A phenylalanine, flanked by leucines on a helix, marks this site on a lasso peptide biosynthesis PqqD family chaperone. Nearby runs a strand bearing two tyrosines and an asparagine, and several glutamates add negative charge. The binder is a nanobody.

Target sequence: MIRKQNISLHHTIVQGKGNIVSNMDGEKVMLSIQNGKYYNLGEMGGTIWDFIENPTSVTQLVAALISEYEVEQSTCEEQVISFLELLLEENLVEIVEGRNK

Starting nanobody: DVQLVESGGGLVQPGGSLRLSCAASGRTFSLYVMGWFRQAPGKEREFIGAITGFAGFTRYAVSEKGRFTISRDNSKNTLYLQMNSLRPEDTAVYYCAAGKPIYLLDKAENYDYWGQGTLVTVSS

Predicted starting complex, target first:
């Protein structure tokens, strides 16, 4: 049985390449050349995007967002994971595998 | 899956007000962008505005110019559209829609789930 890939708290996520990004009134709007699509990550999603410019674990990302947005831990975890899974499905982010080189 | 049901439509006189509701069921309501669209006879579906699920950010079509207000009650999984200063040109079937929070908000093709619509008629 083939399973859809899910993101967990211990995964490390990084921005995918080849995207053109613009800040517009606090919202992050992005063009994926590979997908030929425009995306609006919004304000919160734009903040998430910025945090994963460098490889960042989901746990670290959640901690940073809680300090900024005053949300409960479990709520933030659920919504961050759901959002990252959408980005992964669109090939906009990558899960970083192991340490090599 | 998300199921959406609009209500609150009806006949209203020009200058009047009307509040539409959209009851959502299924997946977590707060994770979706929720949008309002309308379609007048013989016209394409027109974007009215949208509200994001996580941070509550709203965006409206320029043409609405402050007459319409979108709000959301996550405890009741309900989206609202408050319409004021209604005009005959506002006569249409009004739809709520839900979509992923990563696409442009004003494109109907970016919304995966749609209600059946509720008719609003503005006439004297």
């Amino acid at each position: 049985m083939i399973r859809k890939q899910n993101i967990s708290l211990h995964h490390t996520i990084v921005q995918g390449k080849g995207n053109i990004v613009s800040n517009m009134d606090g919202e992050k709007v992005m063009l994926s050349i590979q997908n030929g699509k425009y995306y609006n990550l919004g304000e919160m999603g734009g903040t998430i995007w910025d945090f994963i410019e460098n490889p960042t674990s989901v746990t670290q990302l959640v901690a940073a967002l809680i300090s900024e947005y005053e949300v409960e831990q479990s709520t933030c975890e659920e919504q961050v994971i759901s959002f990252l899974e959408l980005l992964l499905e669109e090939n906009l982010v990558e899960i970083v595998e192991g340490r090599n080189k | 899956d998300v199921q959406l049901v609009e209500s609150g439509g009806g006949l209203v006189q020009p200058g009047g007000s009307l509040r539409l509701s959209c009851a959502a069921s299924g997946r977590t309501f707060s994770l979706y962008v929720m949008g309002w669209f309308r379609q007048a006879p013989g016209k394409e579906r027109e974007f009215i505005g949208a509200i994001t699920g996580f941070a509550g950010f709203t965006r409206y079509a320029v043409s609405e110019k402050g007459r319409f207000t979108i709000s959301r009650d996550n405890s009741k999984n309900t989206l609202y559209l408050q319409m004021n200063s209604l005009r005959p040109e506002d006569t249409a079937v009004y739809y709520c829609a839900a979509g992923k929070p990563i696409y442009l908000l004003d494109k109907a093709e970016n919304y995966d789930y749609w209600g059946q619509g509720t008719l609003v008629t503005v006439s004297s």

Every structure and outcome here is computed, so each verdict rests on a prediction and none on an experiment. Numbering runs sequentially along each chain and follows no antibody scheme. Each mutant is made from the best nanobody so far, the incumbent, and compared with it.

The first mutant changes Phe57 to Ser in CDR2 and Leu105 to Arg in CDR3. The starting design cannot be placed reliably on the target, so neither old residue has contacts to describe. Put simply, the pair is predicted to make the binder stick far more tightly, and this becomes the incumbent. Arg105 lies against target Asn40 and hydrogen bonds to its backbone, while Ser57 only grazes target Glu27 and Glu43. Arginine plausibly suits this acidic neighborhood, but shedding the phenylalanine could matter too.

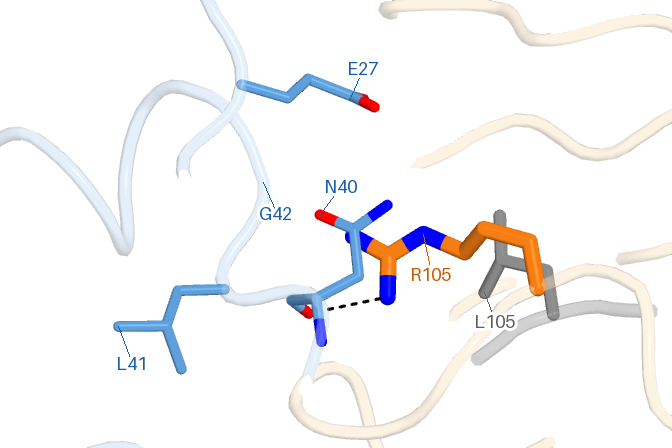
Leu105 to Arg near target Glu27, Asn40, Leu41 and Gly42, with the old side chain gray, the new one orange and target residues blue. The close-ups each come from a single predicted structure, whose polar contacts are dashed; the discussion ignores those that don't recur across predictions.

Next is Pro101 to Val in CDR3, where the proline rests on target Phe83 and Leu86. Per the model, this probably impairs recognition severely. No dependable pose remains. Valine is also hydrophobic, so the likely loss is the ring's shape or its restraint on the loop.

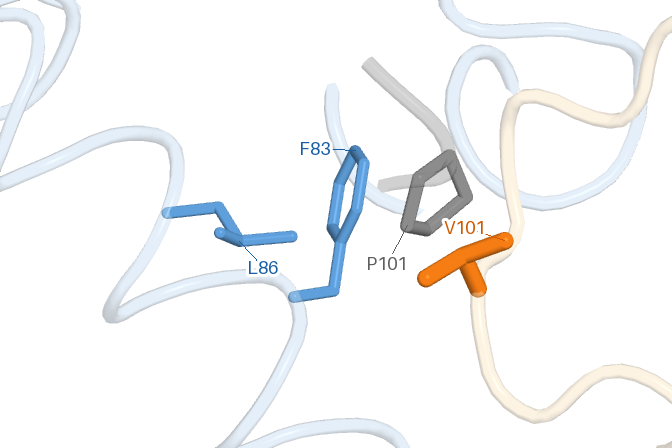
Pro101 to Val beside target Phe83 and Leu86.

Tyr103 to Leu replaces a CDR3 residue that leans on target Tyr39 and hydrogen bonds to Glu90. If tested, it should come out far behind the incumbent. The model no longer settles on a binding mode, perhaps because leucine offers neither an aromatic face for the tyrosine nor a hydroxyl for the glutamate.

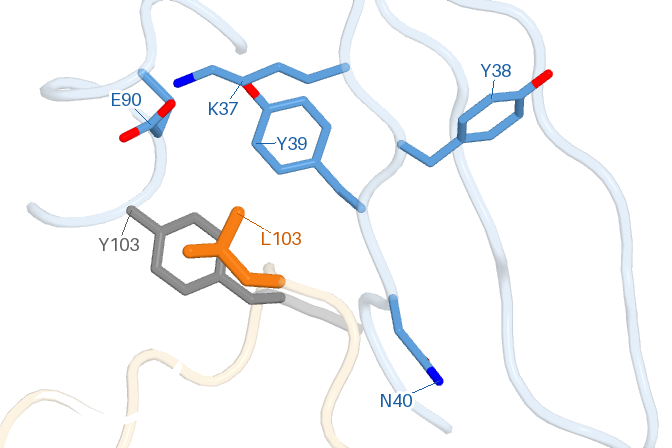
Tyr103 to Leu with target Tyr38, Tyr39, Asn40 and Glu90.

Pro101 to Asp comes with Leu104 to His. The proline contacts target Phe83 and Leu86, and the leucine contacts target Tyr38. In short, predicted binding is much weaker, and the placement becomes uncertain. Burying a carboxylate against hydrophobic side chains should be costly, though the histidine's share cannot be separated.

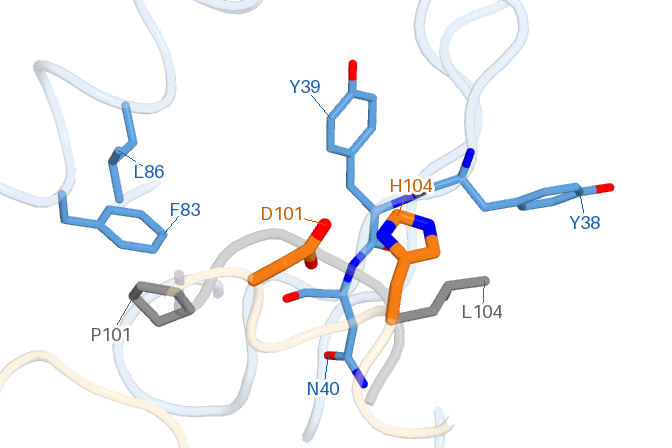
Pro101 to Asp and Leu104 to His, overlaid on the incumbent's pose, with target Tyr38, Phe83 and Leu86.

Another mutant combines Leu31 to Ile in CDR1 with Ile102 to Phe in CDR3. Leu31 touches target Gln79. Ile102 nestles among target Tyr39, Leu41, Phe83 and Leu86, and its backbone hydrogen bonds to that of Asn40. According to the model, recognition probably suffers badly. No credible complex emerges. The phenyl ring may be too large for that pocket, but the branching change at 31 could contribute.

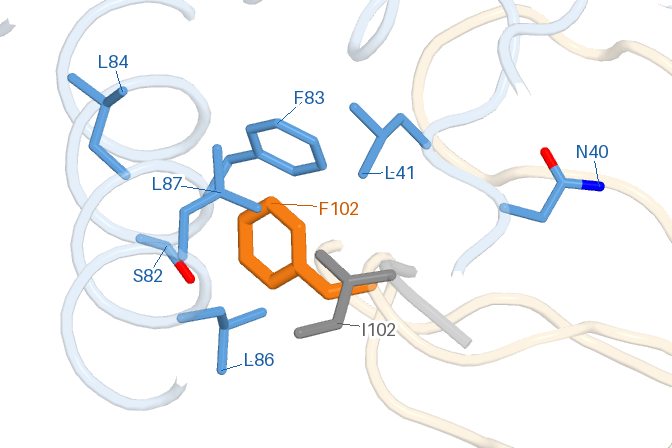
Ile102 to Phe, overlaid on the incumbent's pose, among target Asn40, Leu41, Phe83 and Leu86.

Arg59 to Tyr in CDR2 is paired with Leu104 to Thr. The arginine forms a salt bridge with target Glu27, and the leucine covers target Tyr38. In a test, this mutant should trail the incumbent by a wide margin. Tyr59 still contacts Glu27 and hydrogen bonds to it, but Thr104 leaves Tyr38 and merely brushes target Asn40. The binder's Arg27 also loses a salt bridge to target Glu78. Lost charge pairing and lost hydrophobic contact may both count.

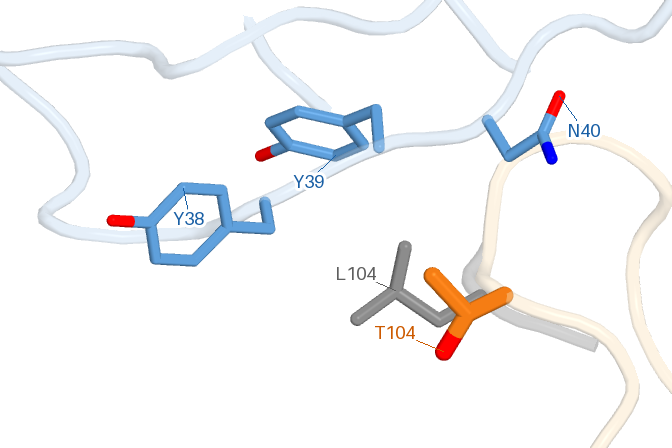
Leu104 to Thr beside target Tyr38, Tyr39 and Asn40.

Tyr103 to Ser and Arg105 to Ser change the tyrosine that meets target Tyr39 and Glu90, and the arginine that holds target Asn40. Simply put, the binder is expected to stick far less tightly. It has no trustworthy pose, presumably because serine, although able to hydrogen bond, is too short to stand in at one or both positions.

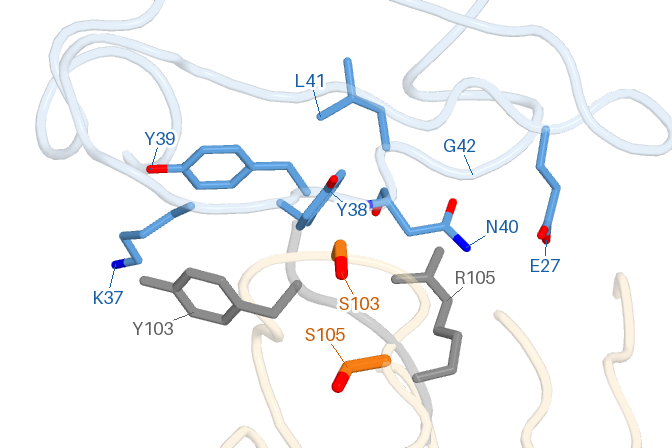
Tyr103 to Ser and Arg105 to Ser, overlaid on the incumbent's pose, with target Glu27, Tyr39 and Asn40.

Thr52 to Glu alters a CDR2 residue with no consistent target contact. Per the model, it probably enhances recognition greatly, and Glu52 is carried forward. The new carboxylate sits near target Glu27, which ought to repel it, while the binder's Ser30 gains a backbone hydrogen bond to target Gln79. The nanobody may seat itself a little differently, but the local contacts do not explain the gain.

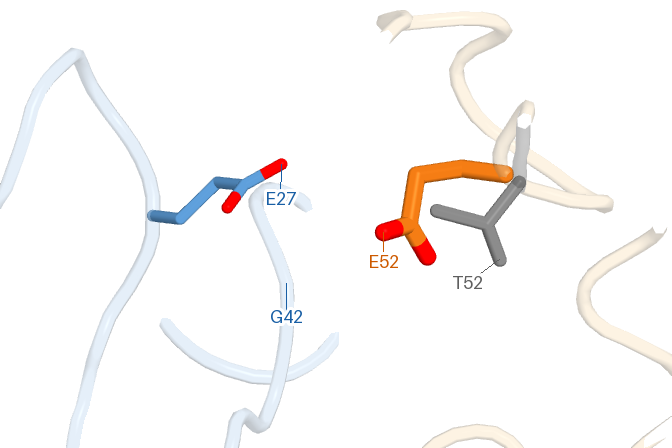
Thr52 to Glu near target Glu27 and Gly42.

Ser30 to Gln and Ile102 to Trp involve that bond to target Gln79 and the pocket between target Tyr39, Leu41, Phe83 and Leu86. If tested, the pair should finish far behind the incumbent. The model cannot position it with confidence. As with phenylalanine, crowding at 102 is a reasonable suspicion, though again a second replacement clouds the reading.

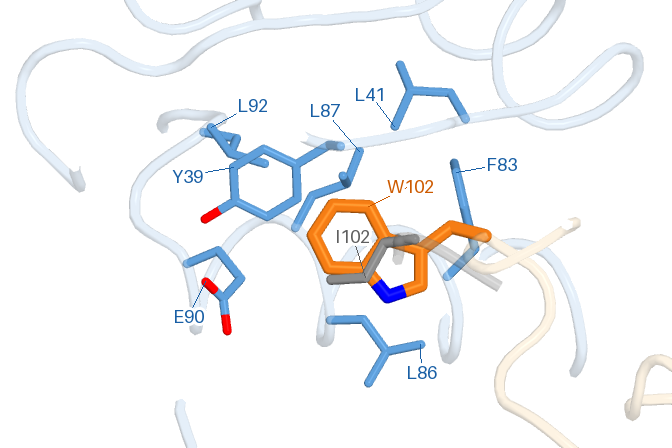
Ile102 to Trp among target Tyr39, Leu41, Phe83, Leu86 and Leu87.

Leu104 to Arg changes only the residue lying on target Tyr38. The predicted result is a much looser hold on the target. Arginine still lies against Tyr38, so the contacts alone do not account for it. Possibly a flexible, charged side chain covers this ring less well than a nonpolar one.

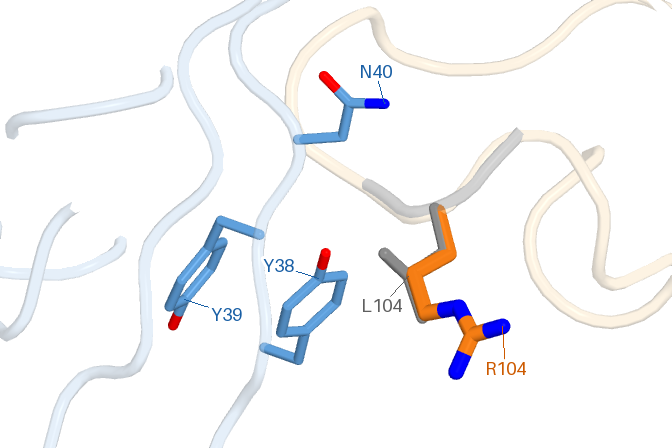
Leu104 to Arg beside target Tyr38, Tyr39 and Asn40.

Ile102 to Arg with Leu104 to Thr replaces both the occupant of the target's hydrophobic pocket and the partner of its Tyr38. The model suggests that recognition is heavily impaired, and it finds no reliable arrangement. A charge in that pocket is probably expensive, and threonine may again fail to cover the tyrosine.

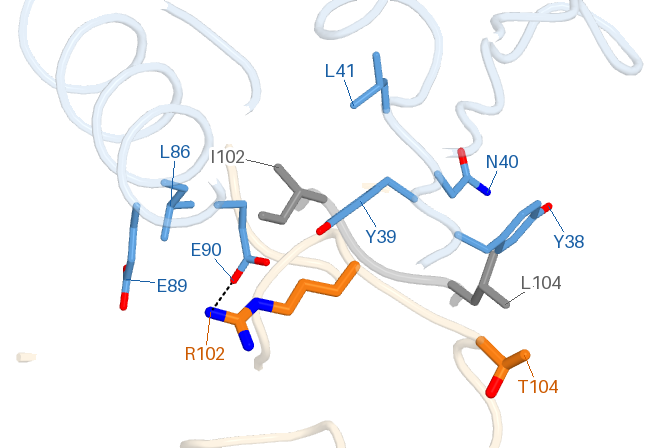
Ile102 to Arg and Leu104 to Thr with target Tyr38, Tyr39, Leu41, Leu86 and Glu90.

In CDR2, Phe54 to Ile accompanies Ala55 to Pro. The phenylalanine spreads over target Met44, Tyr69, Val71, Cys76 and Gln79, while the alanine hardly reaches target Glu43, Met44 and Tyr69. Put to a test, this mutant should come out ahead, and it becomes the incumbent. Ile54 keeps only Met44 and Gln79, Pro55 settles against Glu43 and Tyr69, and the binder's Ser57 gains a hydrogen bond to Glu43. A stiffer, better seated loop is a plausible reason, with neither replacement creditable alone.

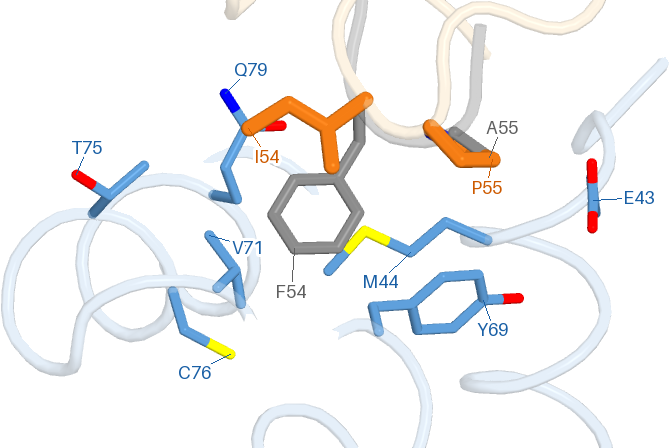
Phe54 to Ile and Ala55 to Pro with target Glu43, Met44, Tyr69, Val71 and Gln79.

Glu52 to His is combined with Arg105 to His. In this incumbent Glu52, still near target Glu27, rests on Gly42 and hydrogen bonds to the backbone of Glu43, while Arg105 bonds to the backbone of target Asn40. Put simply, the computed grip is far weaker. His52 only skims target Glu27, Leu41 and Gly42, and His105 touches Asn40 without the hydrogen bond. The binder's Ser57 also loses its bond to Glu43. Histidine seems to lack the reach or geometry for these backbone contacts.

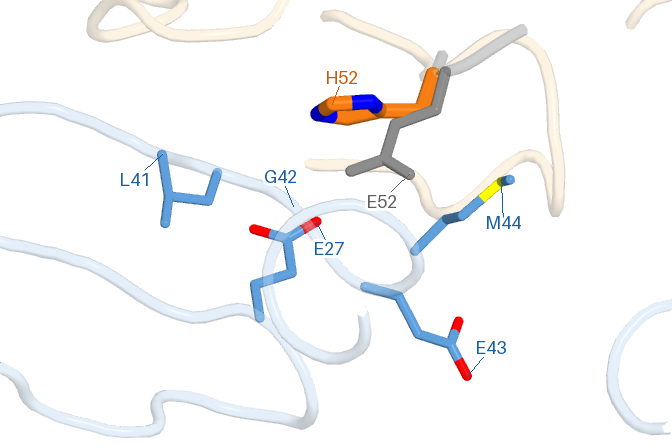
Glu52 to His near target Glu27, Leu41, Gly42 and Glu43.

Pro101 to Val returns on the present incumbent, whose proline still meets target Phe83 and Leu86. Per the model, it probably impairs recognition, though less drastically than before. This time the complex holds together, with valine keeping Phe83 and losing Leu86. The remodelled CDR2 may cushion a poorer fit in CDR3.

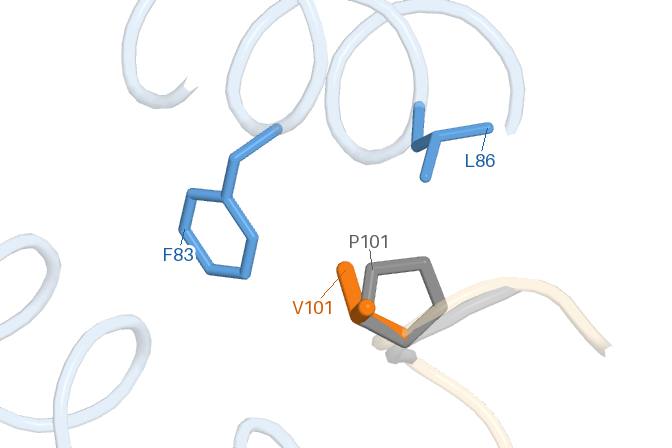
Pro101 to Val with target Phe83 and Leu86.

Thr28 to Pro in CDR1 comes with Leu104 to Met. The threonine touches and hydrogen bonds to target Glu78, and the leucine sits on target Tyr38. If tested, the mutant should come out about level with the incumbent, which stays. Pro28 keeps the contact without the bond, and Met104 stretches along target Tyr38, Tyr39 and Asn40. Both look tolerated, methionine presumably because it is long and nonpolar, although a gain could be masking a loss.

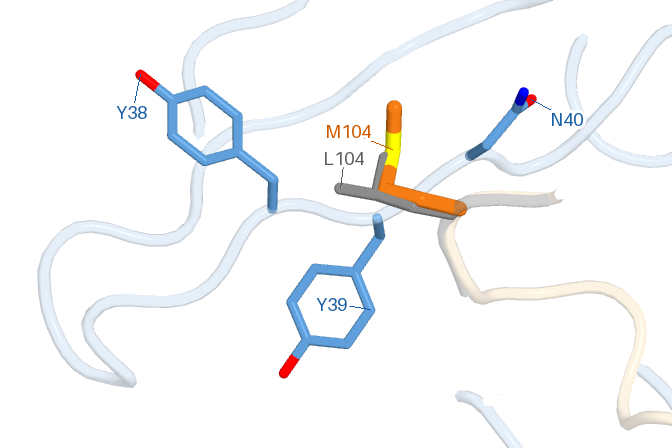
Leu104 to Met beside target Tyr38, Tyr39 and Asn40.

Tyr103 to Gly and Arg105 to Tyr revisit the tyrosine engaging target Tyr39 and Glu90 and the arginine on target Asn40. In brief, the binder is predicted to stick much less tightly, and its pose is left unresolved. Glycine removes the side chain and loosens the loop, and a tyrosine two places along apparently cannot compensate, or does harm of its own.

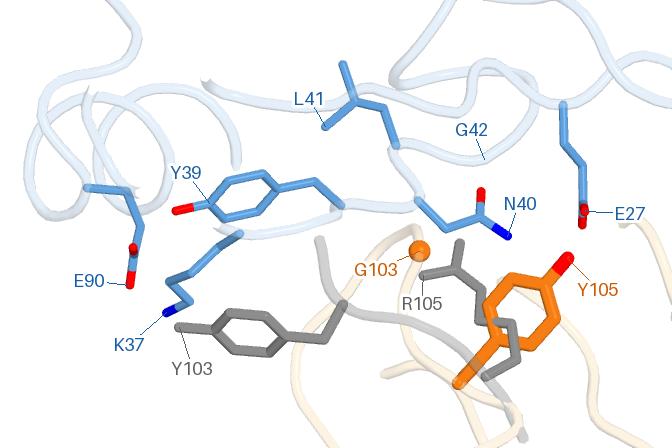
Tyr103 to Gly and Arg105 to Tyr, overlaid on the incumbent's pose, with target Glu27, Tyr39, Asn40 and Glu90.

Ser30 to Thr and Leu31 to Gln alter neighbors in CDR1. The serine hydrogen bonds to target Gln79, and the leucine lies across target Glu78, Gln79 and Ser82. By the model's account, recognition is probably left intact, and the incumbent is retained. Thr30 preserves the serine's bonding. Gln31 bonds through its backbone to Gln79, and touches and hydrogen bonds to Ser82. This polar stretch of helix appears to accept hydrogen bonding in exchange for packing.

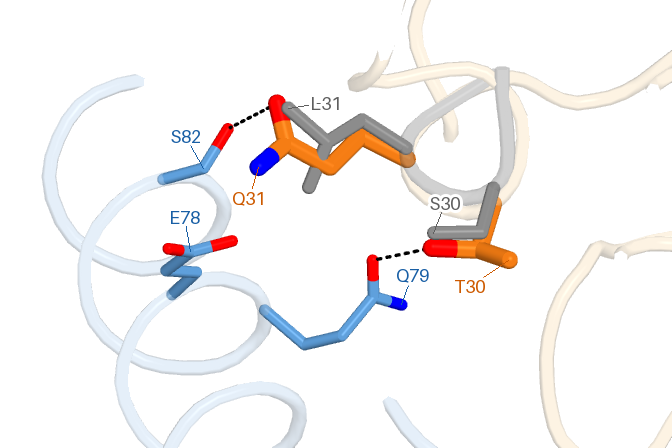
Ser30 to Thr and Leu31 to Gln with target Glu78, Gln79 and Ser82.

Lys100 to Ile replaces a CDR3 residue resting against target Leu86. Tested against the incumbent, it should fall far behind. Isoleucine still reaches Leu86, but the binder's Tyr103 no longer packs against target Glu90. A beta-branched residue may distort the loop, or the positive charge may be missed near this acidic surface.

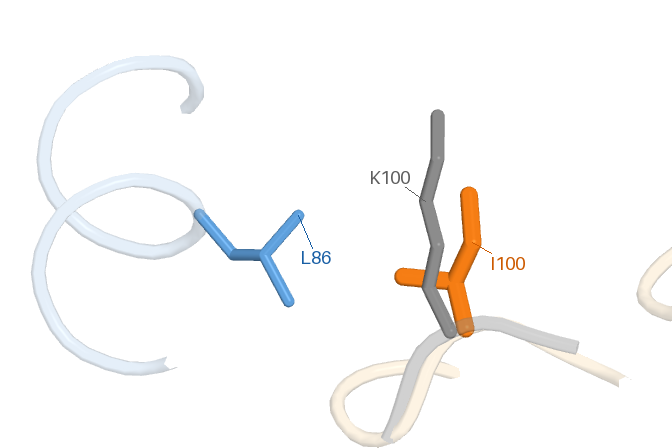
Lys100 to Ile beside target Leu86.

Leu31 to Asp changes the side chain spanning target Glu78, Gln79 and Ser82. Put simply, the binder is modelled to stick less tightly. Asp31 hydrogen bonds to Gln79 but brings its charge close to Glu78. Since the mutant carrying glutamine here holds level, repulsion or shorter reach is a likelier cause than polarity itself.

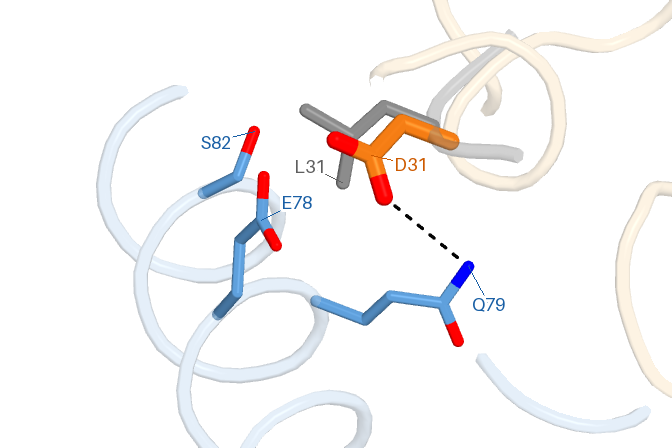
Leu31 to Asp near target Glu78, Gln79 and Ser82.

The best design overall carries Thr52 to Glu, Phe54 to Ile, Ala55 to Pro, Phe57 to Ser and Leu105 to Arg. It ranks far above the start, and its interface is predicted with confidence.

Final nanobody: DVQLVESGGGLVQPGGSLRLSCAASGRTFSLYVMGWFRQAPGKEREFIGAIEGIPGSTRYAVSEKGRFTISRDNSKNTLYLQMNSLRPEDTAVYYCAAGKPIYLRDKAENYDYWGQGTLVTVSS

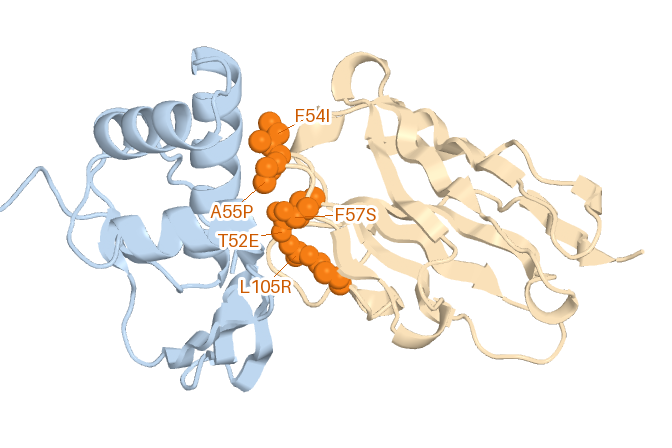
The whole final complex, with the target pale blue, the binder pale orange and side chains that differ from the start as orange spheres.

What the predictions favor is first a closely fitted CDR3. Isoleucine at 102 fills the pocket of target Tyr39, Leu41, Phe83 and Leu86 and pairs its backbone with Asn40, while proline at 101 covers Phe83 and Leu86. Tyrosine at 103 supplies a ring for target Tyr39 and a hydroxyl for Glu90. Around them, the predictions prefer lysine at 100, a sizeable nonpolar residue such as leucine or methionine at 104 over target Tyr38, and arginine at 105 reaching the target's backbone. The case for 102 and 105 rests on contacts and paired replacements only.

In CDR2, the favored combination is glutamate at 52, despite the nearby target Glu27, with isoleucine and proline at 54 and 55 against target Met44 and Tyr69. Serine at 57 bonds to target Glu43, and arginine at 59 pairs with Glu27. CDR1 looks more forgiving, accepting either packing or neutral hydrogen bonding along target Glu78, Gln79 and Ser82.

The predictions argue against isoleucine at 100, valine at 101, losing the tyrosine at 103, arginine at 104 and aspartate at 31, and probably against aromatic bulk or charge at 102. Hydrophobicity alone seems insufficient in CDR3, and charge has to be judged position by position, since an acid near a target glutamate is disfavored at 31 and strongly favored at 52.